Fitting a nanobody to a bacterial plasmid maintenance system killer protein

This site on the plasmid maintenance system killer protein poses a mixed chemical problem. Acidic side chains lie among methionines and aromatic rings, so a binder must accommodate charge and greasy surface together. All structures and binding effects described here come from computation, not experiment.

Target: MIKNFKDKETERLFKTGISKKLPSHIIKTAIRKLDMLDAAYEIKDLEIPPGNRLERLKGNLKEYYSIRINDQYRIIFKFEQGNAYDVQIIDYHK

Starting nanobody: QVQLVESGGGLVQAGGSLRLSCTASGRDFDDYDFAWFRQAPGKERDRVSAIRSDGDRTWYHDSVKGRFTISRDNAKNTVYLQMNSLKPEDTAVYYCAARRRKSGYLGRSFTYWGQGTQVTVSS

Predicted starting complex, target first:
Amino acid sequence: MIKNFKDKETERLFKTGISKKLPSHIIKTAIRKLDMLDAAYEIKDLEIPPGNRLERLKGNLKEYYSIRINDQYRIIFKFEQGNAYDVQIIDYHK
Amino acid sequence: QVQLVESGGGLVQAGGSLRLSCTASGRDFDDYDFAWFRQAPGKERDRVSAIRSDGDRTWYHDSVKGRFTISRDNAKNTVYLQMNSLKPEDTAVYYCAARRRKSGYLGRSFTYWGQGTQVTVSS
């Protein structure tokens, strides 16, 4: 389950369903993906659906995983013992 | 709208066993996910085991894996935690918690809690 967030906007979205700073077109998908993260028991649960594109990040974020919202936005997080930490929606321009 | 009542806590020697029960009153027991949490003095409340509403998927914290077994009996509206090979480190108040998988679309946190039952493991 989600234990904490890296930023206030991601936290507000998860707790209230409202964000004024995130693009309106990603809100429904972002909420659905956060719910999947909160419900996960193990990291492998997030391999399904395949559209999550679960991956381990590299570099200074090598302790983080990501799941895809769309081509531009991802949710990044640490995952340990059935809990998610430092949860953040990021602009992953690639 | 579910009420949870835990039972089966007590004092036990290290290496001993206890079985906790959580009886749910209310409707739609089959639609709830359940978990056991524990809280030792001065510590945060931590999830030690969970069981999904679909009946077969379980989860265990590594500190209890192989020693604790969660189960549910839908006919009795009851969730169990079988605790074997108990250690002094298992001493805590144990809470049963529930969340409805089909209710609430925001923050699917556990919203229903029992009063807790004390488990004390003496060395």
């Amino acid at each position: 389950m989600i234990k904490n967030f890296k930023d206030k906007e991601t936290e507000r979205l998860f707790k209230t369903g409202i964000s004024k700073k995130l693009p309106s077109h990603i809100i429904k998908t972002a909420i659905r993906k956060l719910d999947m993260l909160d419900a996960a028991y193990e990291i492998k649960d997030l391999e399904i659906p395949p559209g999550n594109r679960l991956e381990r990040l590299k570099g200074n974020l090598k302790e983080y995983y990501s799941i895809r919202i769309n081509d531009q936005y991802r949710i990044i997080f640490k995952f340990e013992q059935g809990n998610a930490y430092d949860v953040q929606i990021i602009d992953y321009h690639k | 709208q579910v009420q949870l009542v835990e039972s089966g806590g007590g004092l036990v020697q290290a290496g001993g066993s206890l079985r906790l029960s959580c009886t749910a009153s209310g409707r739609d027991f089959d639609d709830y996910d359940f978990a056991w949490f524990r809280q030792a003095p001065g510590k945060e409340r931590d999830r030690v085991s969970a069981i999904r509403s679909d009946g077969d998927r379980t989860w265990y914290h590594d500190s209890v894996k192989g020693r604790f077994t969660i189960s549910r009996d839908n006919a009795k509206n009851t969730v169990y935690l079988q605790m074997n090979s108990l250690k002094p480190e298992d001493t805590a108040v144990y809470y049963c918690a529930a969340r409805r998988r089909k209710s609430g679309y925001l923050g699917r946190s556990f919203t229903y809690w029992g009063q807790g039952t004390q488990v004390t493991v003496s060395s």

Numbering is sequential along each chain, not by an antibody scheme. Swaps are always in the binder, and each variant is compared with the parent, the best design so far.

1. F34V shrinks Phe34 in CDR1, which has no steady target contact. Is this variant worth pursuing for predicted binding? Result: Not for binding, which is about unchanged, so the parent stays. Val34 makes no steady contact either.

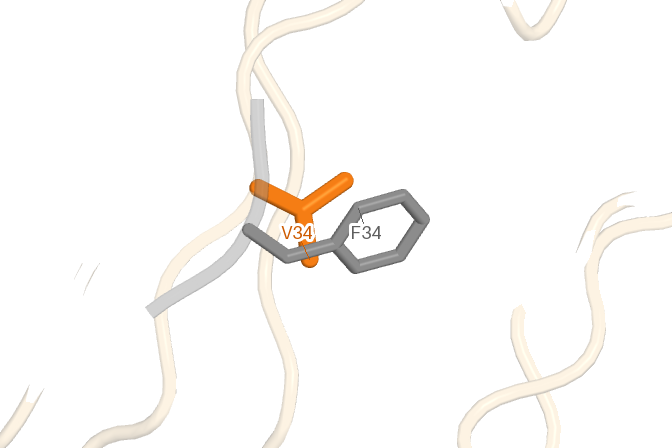
F34V, with no target residue near enough to draw; close-ups show old side chains gray, new ones orange and target residues blue. Throughout, dashed lines are the polar contacts of just the one model drawn; only those that persist from model to model count as bonds in the text.

2. R52F/S109I replaces CDR2's Arg52, which rests against target Tyr41, and CDR3's Ser109, which grazes target Asp38. With these swaps, would the modelled binder hold on more firmly? Result: No, less firmly, and the parent stays. No reliable pose emerges, so contacts cannot show which swap is responsible.

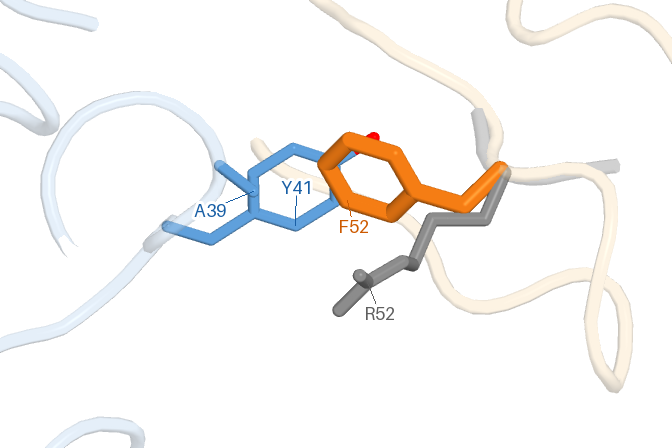
R52F overlaid on the parent's pose, beside target Ala39 and Tyr41.

3. R52Y/L106I changes the same Tyr41 partner along with CDR3's Leu106, which has no steady contact. Does it sacrifice predicted binding strength? Result: Yes, and it is dropped. The pose is again uncertain. Both losing pairs put a ring at 52, suggesting that a long, positive side chain suits it better, though neither isolates that swap.

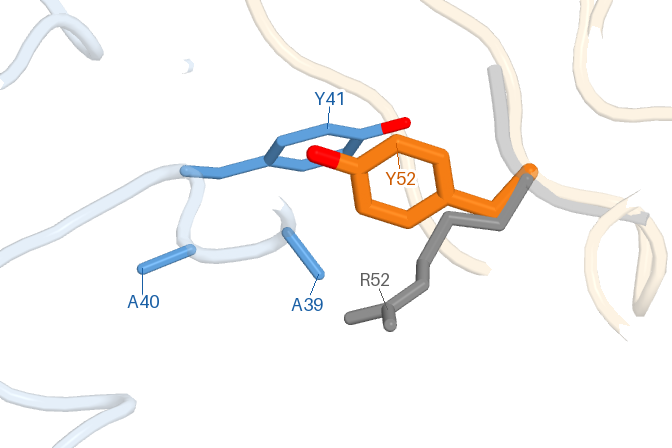
R52Y overlaid on the parent's pose, beside target Ala39, Ala40 and Tyr41.

4. D33E lengthens CDR1's Asp33, which lacks a steady contact. Does it enhance predicted binding? Result: No, binding is essentially unaltered and the parent stays. The extra carbon apparently lets Glu33 reach target Tyr41 for a hydrogen bond. Binder Arg52 also bonds to the target's Ala39 backbone, and binder Tyr105 meets target Gly17. New contacts need not bring a net gain.

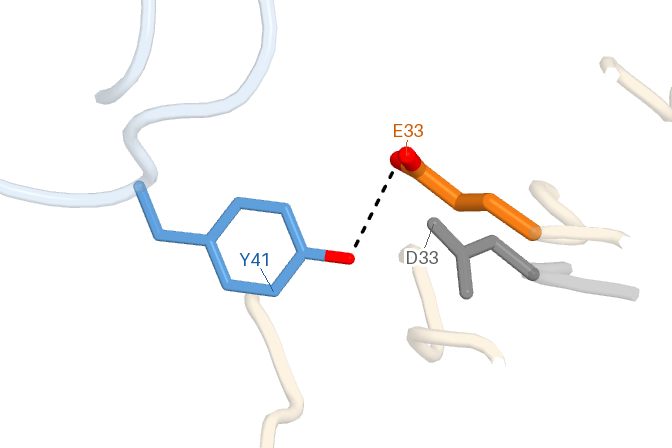
D33E beside target Tyr41.

5. R101L/L106G changes CDR3's Arg101 and Leu106, neither in steady contact. What would you expect it to do to binding strength? Result: Probably strengthen it, and this variant becomes the parent. Leu101 grazes target Ala39, while Gly106 brushes target Leu13, Phe14, Gly17, Ile31 and Asp35. Shedding bulk may let the loop settle closer, but either swap could be responsible.

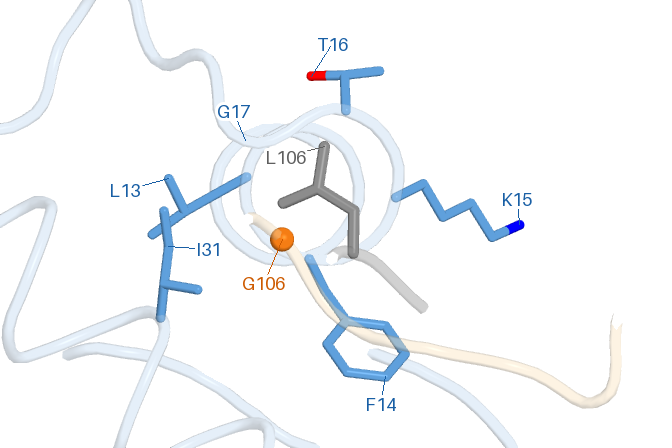
L106G near target Leu13, Phe14, Lys15, Gly17 and Ile31.

6. D31L/D56S/R57K/S103G spans all the CDRs. Of the old residues, only CDR2's Arg57 engages the target, lying against Tyr41 and forming salt bridges with Glu42 and Asp45. Is it worth pursuing for predicted binding? Result: No, binding is about the same and the parent stays. Lys57 preserves the charge and those contacts, while the other new residues make no steady ones. Binder Arg52 gains a salt bridge to target Asp45 and binder Arg108 engages target Phe14, without net benefit.

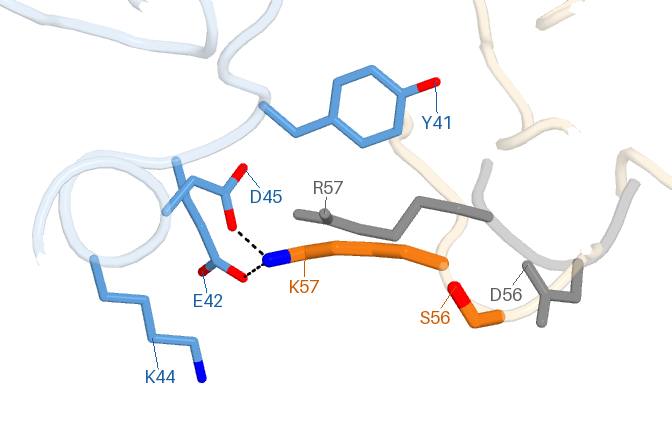
R57K and D56S near target Tyr41, Glu42, Lys44 and Asp45.

7. D33E/K102Y changes Asp33 in CDR1 and Lys102 in CDR3, both without steady contacts. With this pair, would the modelled binder grip more firmly? Result: Yes, and both swaps are kept. Glu33 hydrogen-bonds to target Tyr41 and packs against it, while Tyr102 has no steady partner in this model. Since D33E alone was neutral earlier, the gain may depend on Tyr102 or on the remodelled CDR3.

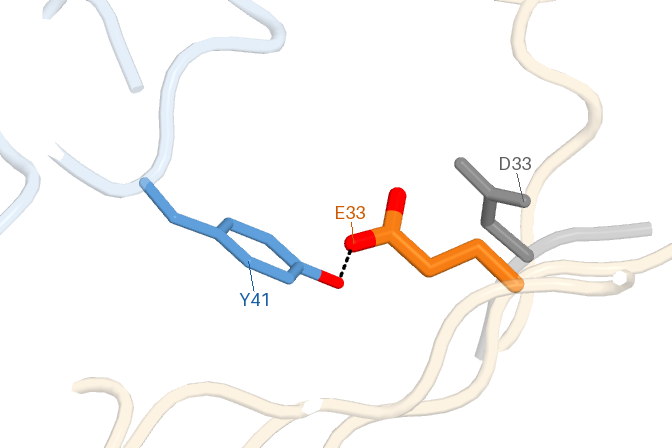
D33E next to target Tyr41.

8. D56S removes the charge of CDR2's Asp56, which has no steady contact. Does it sacrifice predicted strength? Result: No, strength improves, and this is the new parent. Ser56 makes no steady contact either, though framework Asp62 regains a backbone hydrogen bond to target Gln81. Less repulsion from the acidic target is plausible, but the same swap gave no net gain within variant 6, so context may matter.

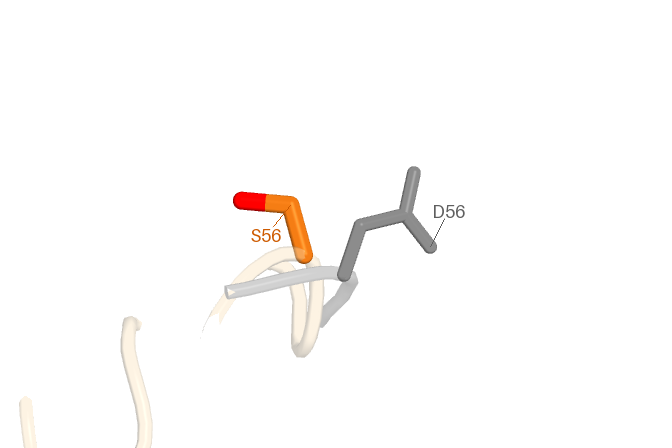
D56S, with no target residue near enough to draw.

9. R52Y/R99Y replaces Arg52, which bonds to the target's Ala39 backbone and lies against Tyr41, and CDR3's Arg99, which holds target Asp38 by a salt bridge and a backbone hydrogen bond. Does it enhance predicted binding? Result: No, it greatly reduces binding and is discarded. No dependable pose is found. Tyrosine cannot form a salt bridge, and losing both positive charges probably costs heavily on this acidic surface.

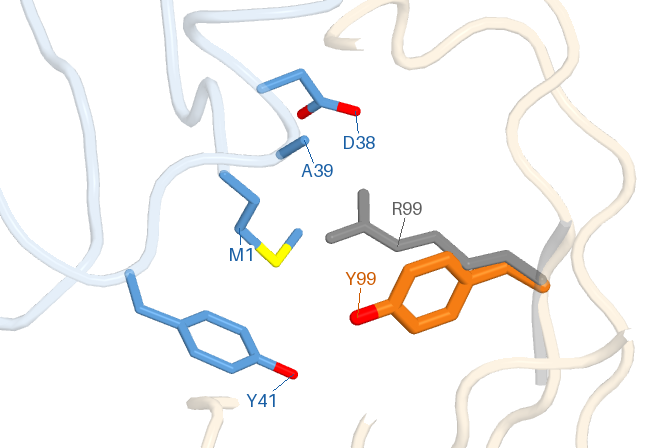
R99Y overlaid on the parent's pose, near target Met1, Asp38, Ala39 and Tyr41.

10. F34V/R57K/S109G/F110Y changes the non-contacting Phe34, Arg57 (against target Tyr41 and paired with Asp45), Ser109 (grazing target Asp38) and CDR3's Phe110 (against target Met1). What should it do to predicted strength? Result: Strengthen it, and all the swaps carry forward. Lys57 keeps the old contacts and also pairs with target Glu42. Val34 and Gly109 have no steady partners, and Tyr110 only brushes Met1. CDR3 seems to rearrange: Gly104's backbone bonds to target Asp35, while Arg108 releases Asp35 and Phe14. No single swap can be credited.

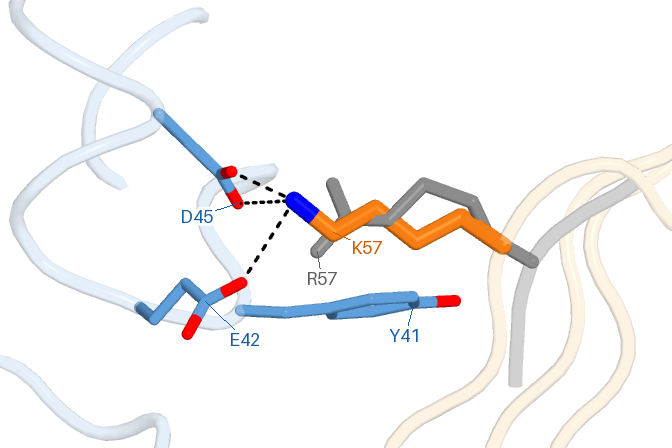
R57K beside target Tyr41, Glu42 and Asp45.

11. I51F/G104L enlarges CDR2's Ile51 and CDR3's Gly104, whose backbones hydrogen-bond to target Tyr41 and Asp35 respectively. Is it worth pursuing for predicted binding? Result: No, it is modelled to bind worse and the parent stays. Both bonds disappear, as does the packing that binder Tyr102 has by now acquired against target Ala39. Binder Arg108 returns to target Phe14 and Asp35 without compensating. Added bulk may disturb the close approach that backbone bonds require.

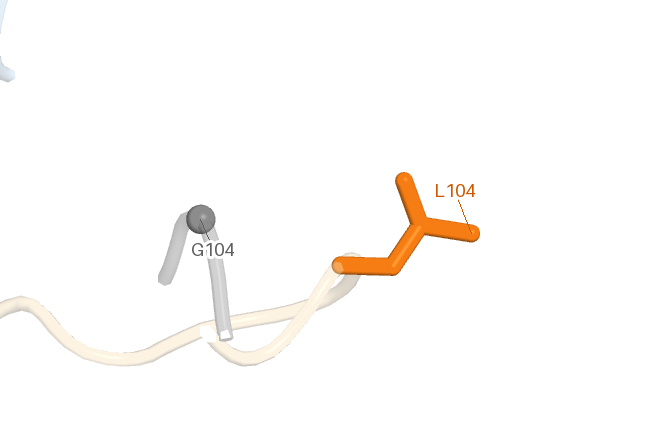
G104L, with the parent overlaid on the variant's pose and no target residue near enough to draw.

12. K57Y/L101I/S103R/Y110M replaces Lys57 (engaging target Tyr41, Glu42 and Asp45), Leu101 (now against target Ala39), and Ser103 and Tyr110 (grazing target Asp35 and Met1 respectively). Would the modelled binder hold on more firmly? Result: No, far less firmly, and the variant is dropped. Its pose is unreliable. Losing the charge at 57 is a plausible cause, but the other swaps may contribute.

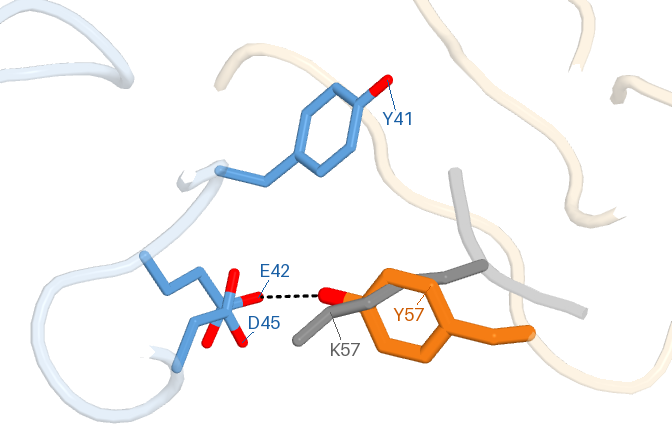
K57Y near target Tyr41, Glu42 and Asp45.

13. I51S/R52K/R99Y/Y102V changes Ile51 and Arg52 at target Tyr41, Arg99 at target Asp38, and Tyr102, which covers target Met36 and Ala39. Does it sacrifice predicted strength? Result: Yes, severely, and the parent stays. The pose shifts, although Ser51 and Lys52 preserve their predecessors' contacts. Tyr99 offers Asp38 a hydrogen bond but no salt bridge, Val102 loses contact, and the Gly104 bond goes. The CDR3 swaps therefore look the likelier cause.

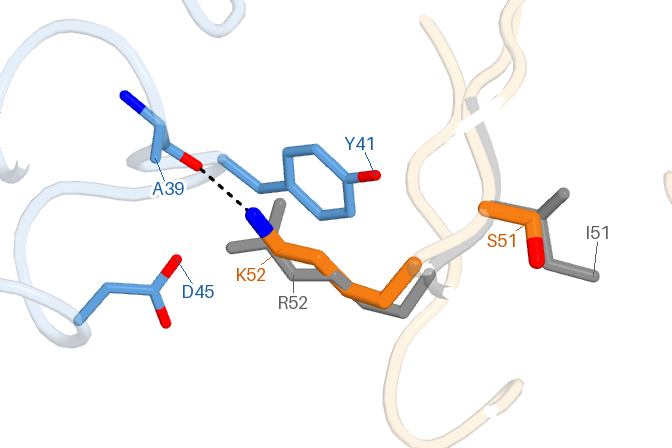
R52K and I51S near target Ala39, Tyr41 and Asp45.

14. S103N/G107L enlarges CDR3's Ser103, which grazes target Asp35, and Gly107, which brushes target Phe14 and Lys15. Does it enhance predicted binding? Result: No, it reduces binding and is set aside. Neither new residue makes steady contact. Binder Gly104 loses its bond to Asp35 and binder Arg99 its bond to the target's Asp38 backbone, suggesting that larger residues distort the loop.

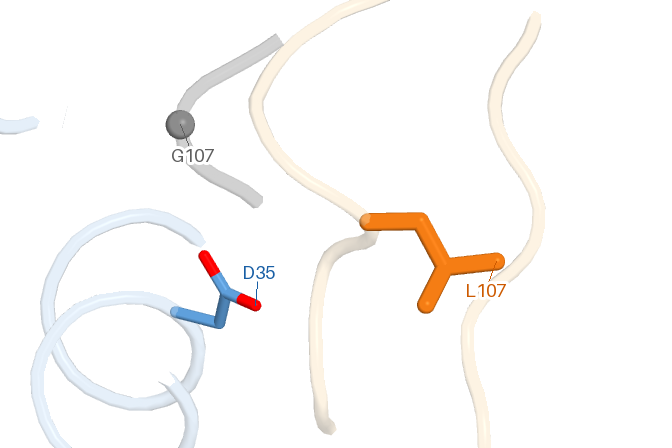
G107L near target Asp35, with the parent overlaid on the variant's pose.

15. D31E lengthens CDR1's Asp31, which has no steady contact. What would you expect it to do to binding strength? Result: Probably nothing, so the parent stays. Glu31 keeps the charge and likewise finds no partner.

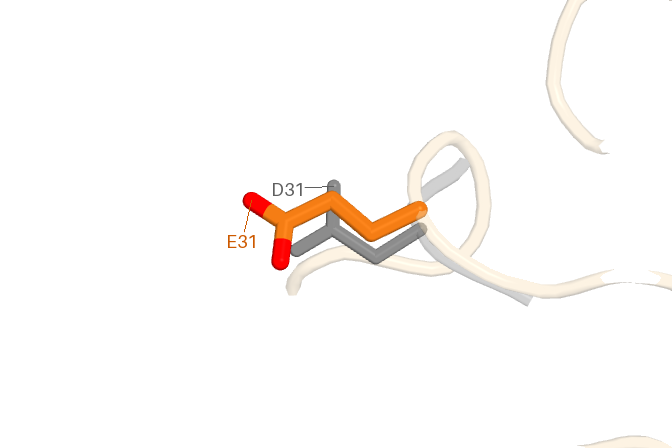
D31E, with no target residue near enough to draw.

16. R99H replaces the arginine that holds target Asp38 by its side chain and backbone. Is it worth pursuing for predicted binding? Result: No, modelled binding is worse and the parent stays. His99 only grazes Asp38, and a new backbone bond between binder Gly107 and target Phe14 does not make up for it. Histidine is shorter and mostly neutral, so this lone swap points to a need for reach and charge, consistent with both R99Y variants.

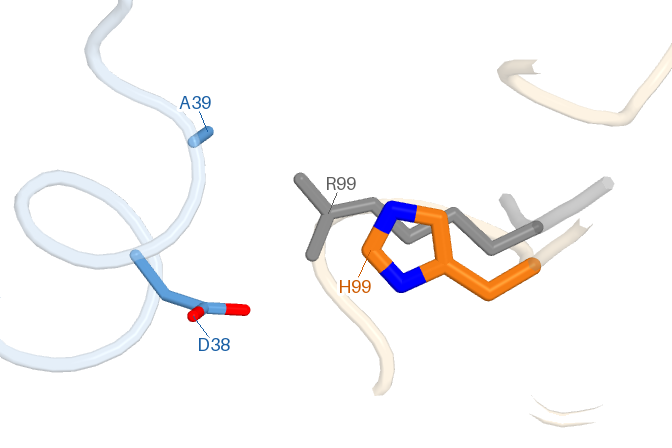
R99H beside target Asp38 and Ala39.

17. E33I/T58S changes Glu33, which bonds to and packs against target Tyr41, and CDR2's Thr58, which grazes it. Would the modelled binder grip more firmly? Result: No, much less firmly, and the parent stays. Both new residues merely brush Tyr41, and isoleucine's side chain cannot hydrogen-bond. Binder Trp59, Arg99 and Leu101 also lose contacts with target Gln81, the Asp38 backbone and Ala39 respectively, despite gains by binder Arg52 and Arg108. The disruption seems to spread, though neither swap is isolated.

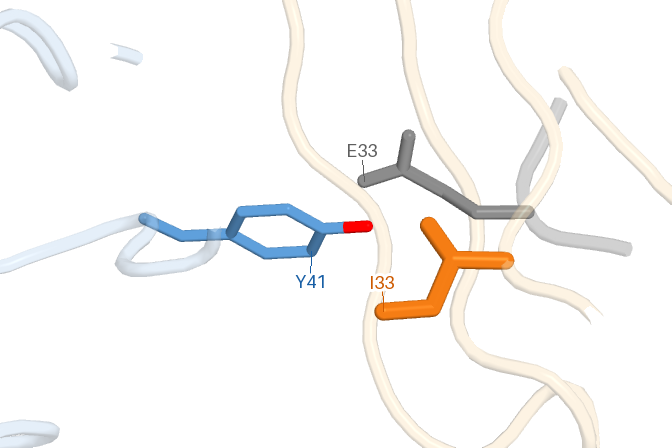
E33I beside target Tyr41.

The best design is variant 10, carrying D33E/F34V/D56S/R57K/R101L/K102Y/L106G/S109G/F110Y. It is predicted to bind far better than the start, with a confidently modelled interface.

Final nanobody: QVQLVESGGGLVQAGGSLRLSCTASGRDFDDYEVAWFRQAPGKERDRVSAIRSDGSKTWYHDSVKGRFTISRDNAKNTVYLQMNSLKPEDTAVYYCAARRLYSGYGGRGYTYWGQGTQVTVSS

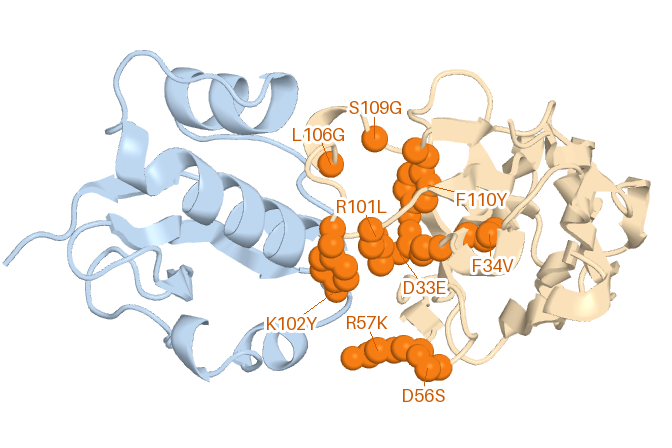
The final complex, with the target pale blue, the binder pale orange and side chains that differ from the start as orange spheres.

The predictions favor a binder that surrounds target Tyr41, with packing from Ala50, Arg52, Lys57 and Trp59 and hydrogen bonds from Glu33 and the Ile51 backbone. They favor long, positive side chains facing the target's acids: arginine at binder position 99 for Asp38, and lysine or arginine at 57 for Glu42 and Asp45. Binder Leu101 and Tyr102 supply nonpolar cover around target Met36 and Ala39, while small residues at 103, 104, 106 and 107 appear to help CDR3 approach Asp35. Framework Phe37, Arg47 and Asp62 hold target Met1, Gly82 and Gln81 throughout the starting and final models, though they are never swapped.

The predictions argue against replacing Arg99 and favor serine over aspartate at 56. More tentatively, because these swaps come in groups, they disfavor rings at 51, 52 or 57, isoleucine at 33, and bulk in place of the CDR3 glycines.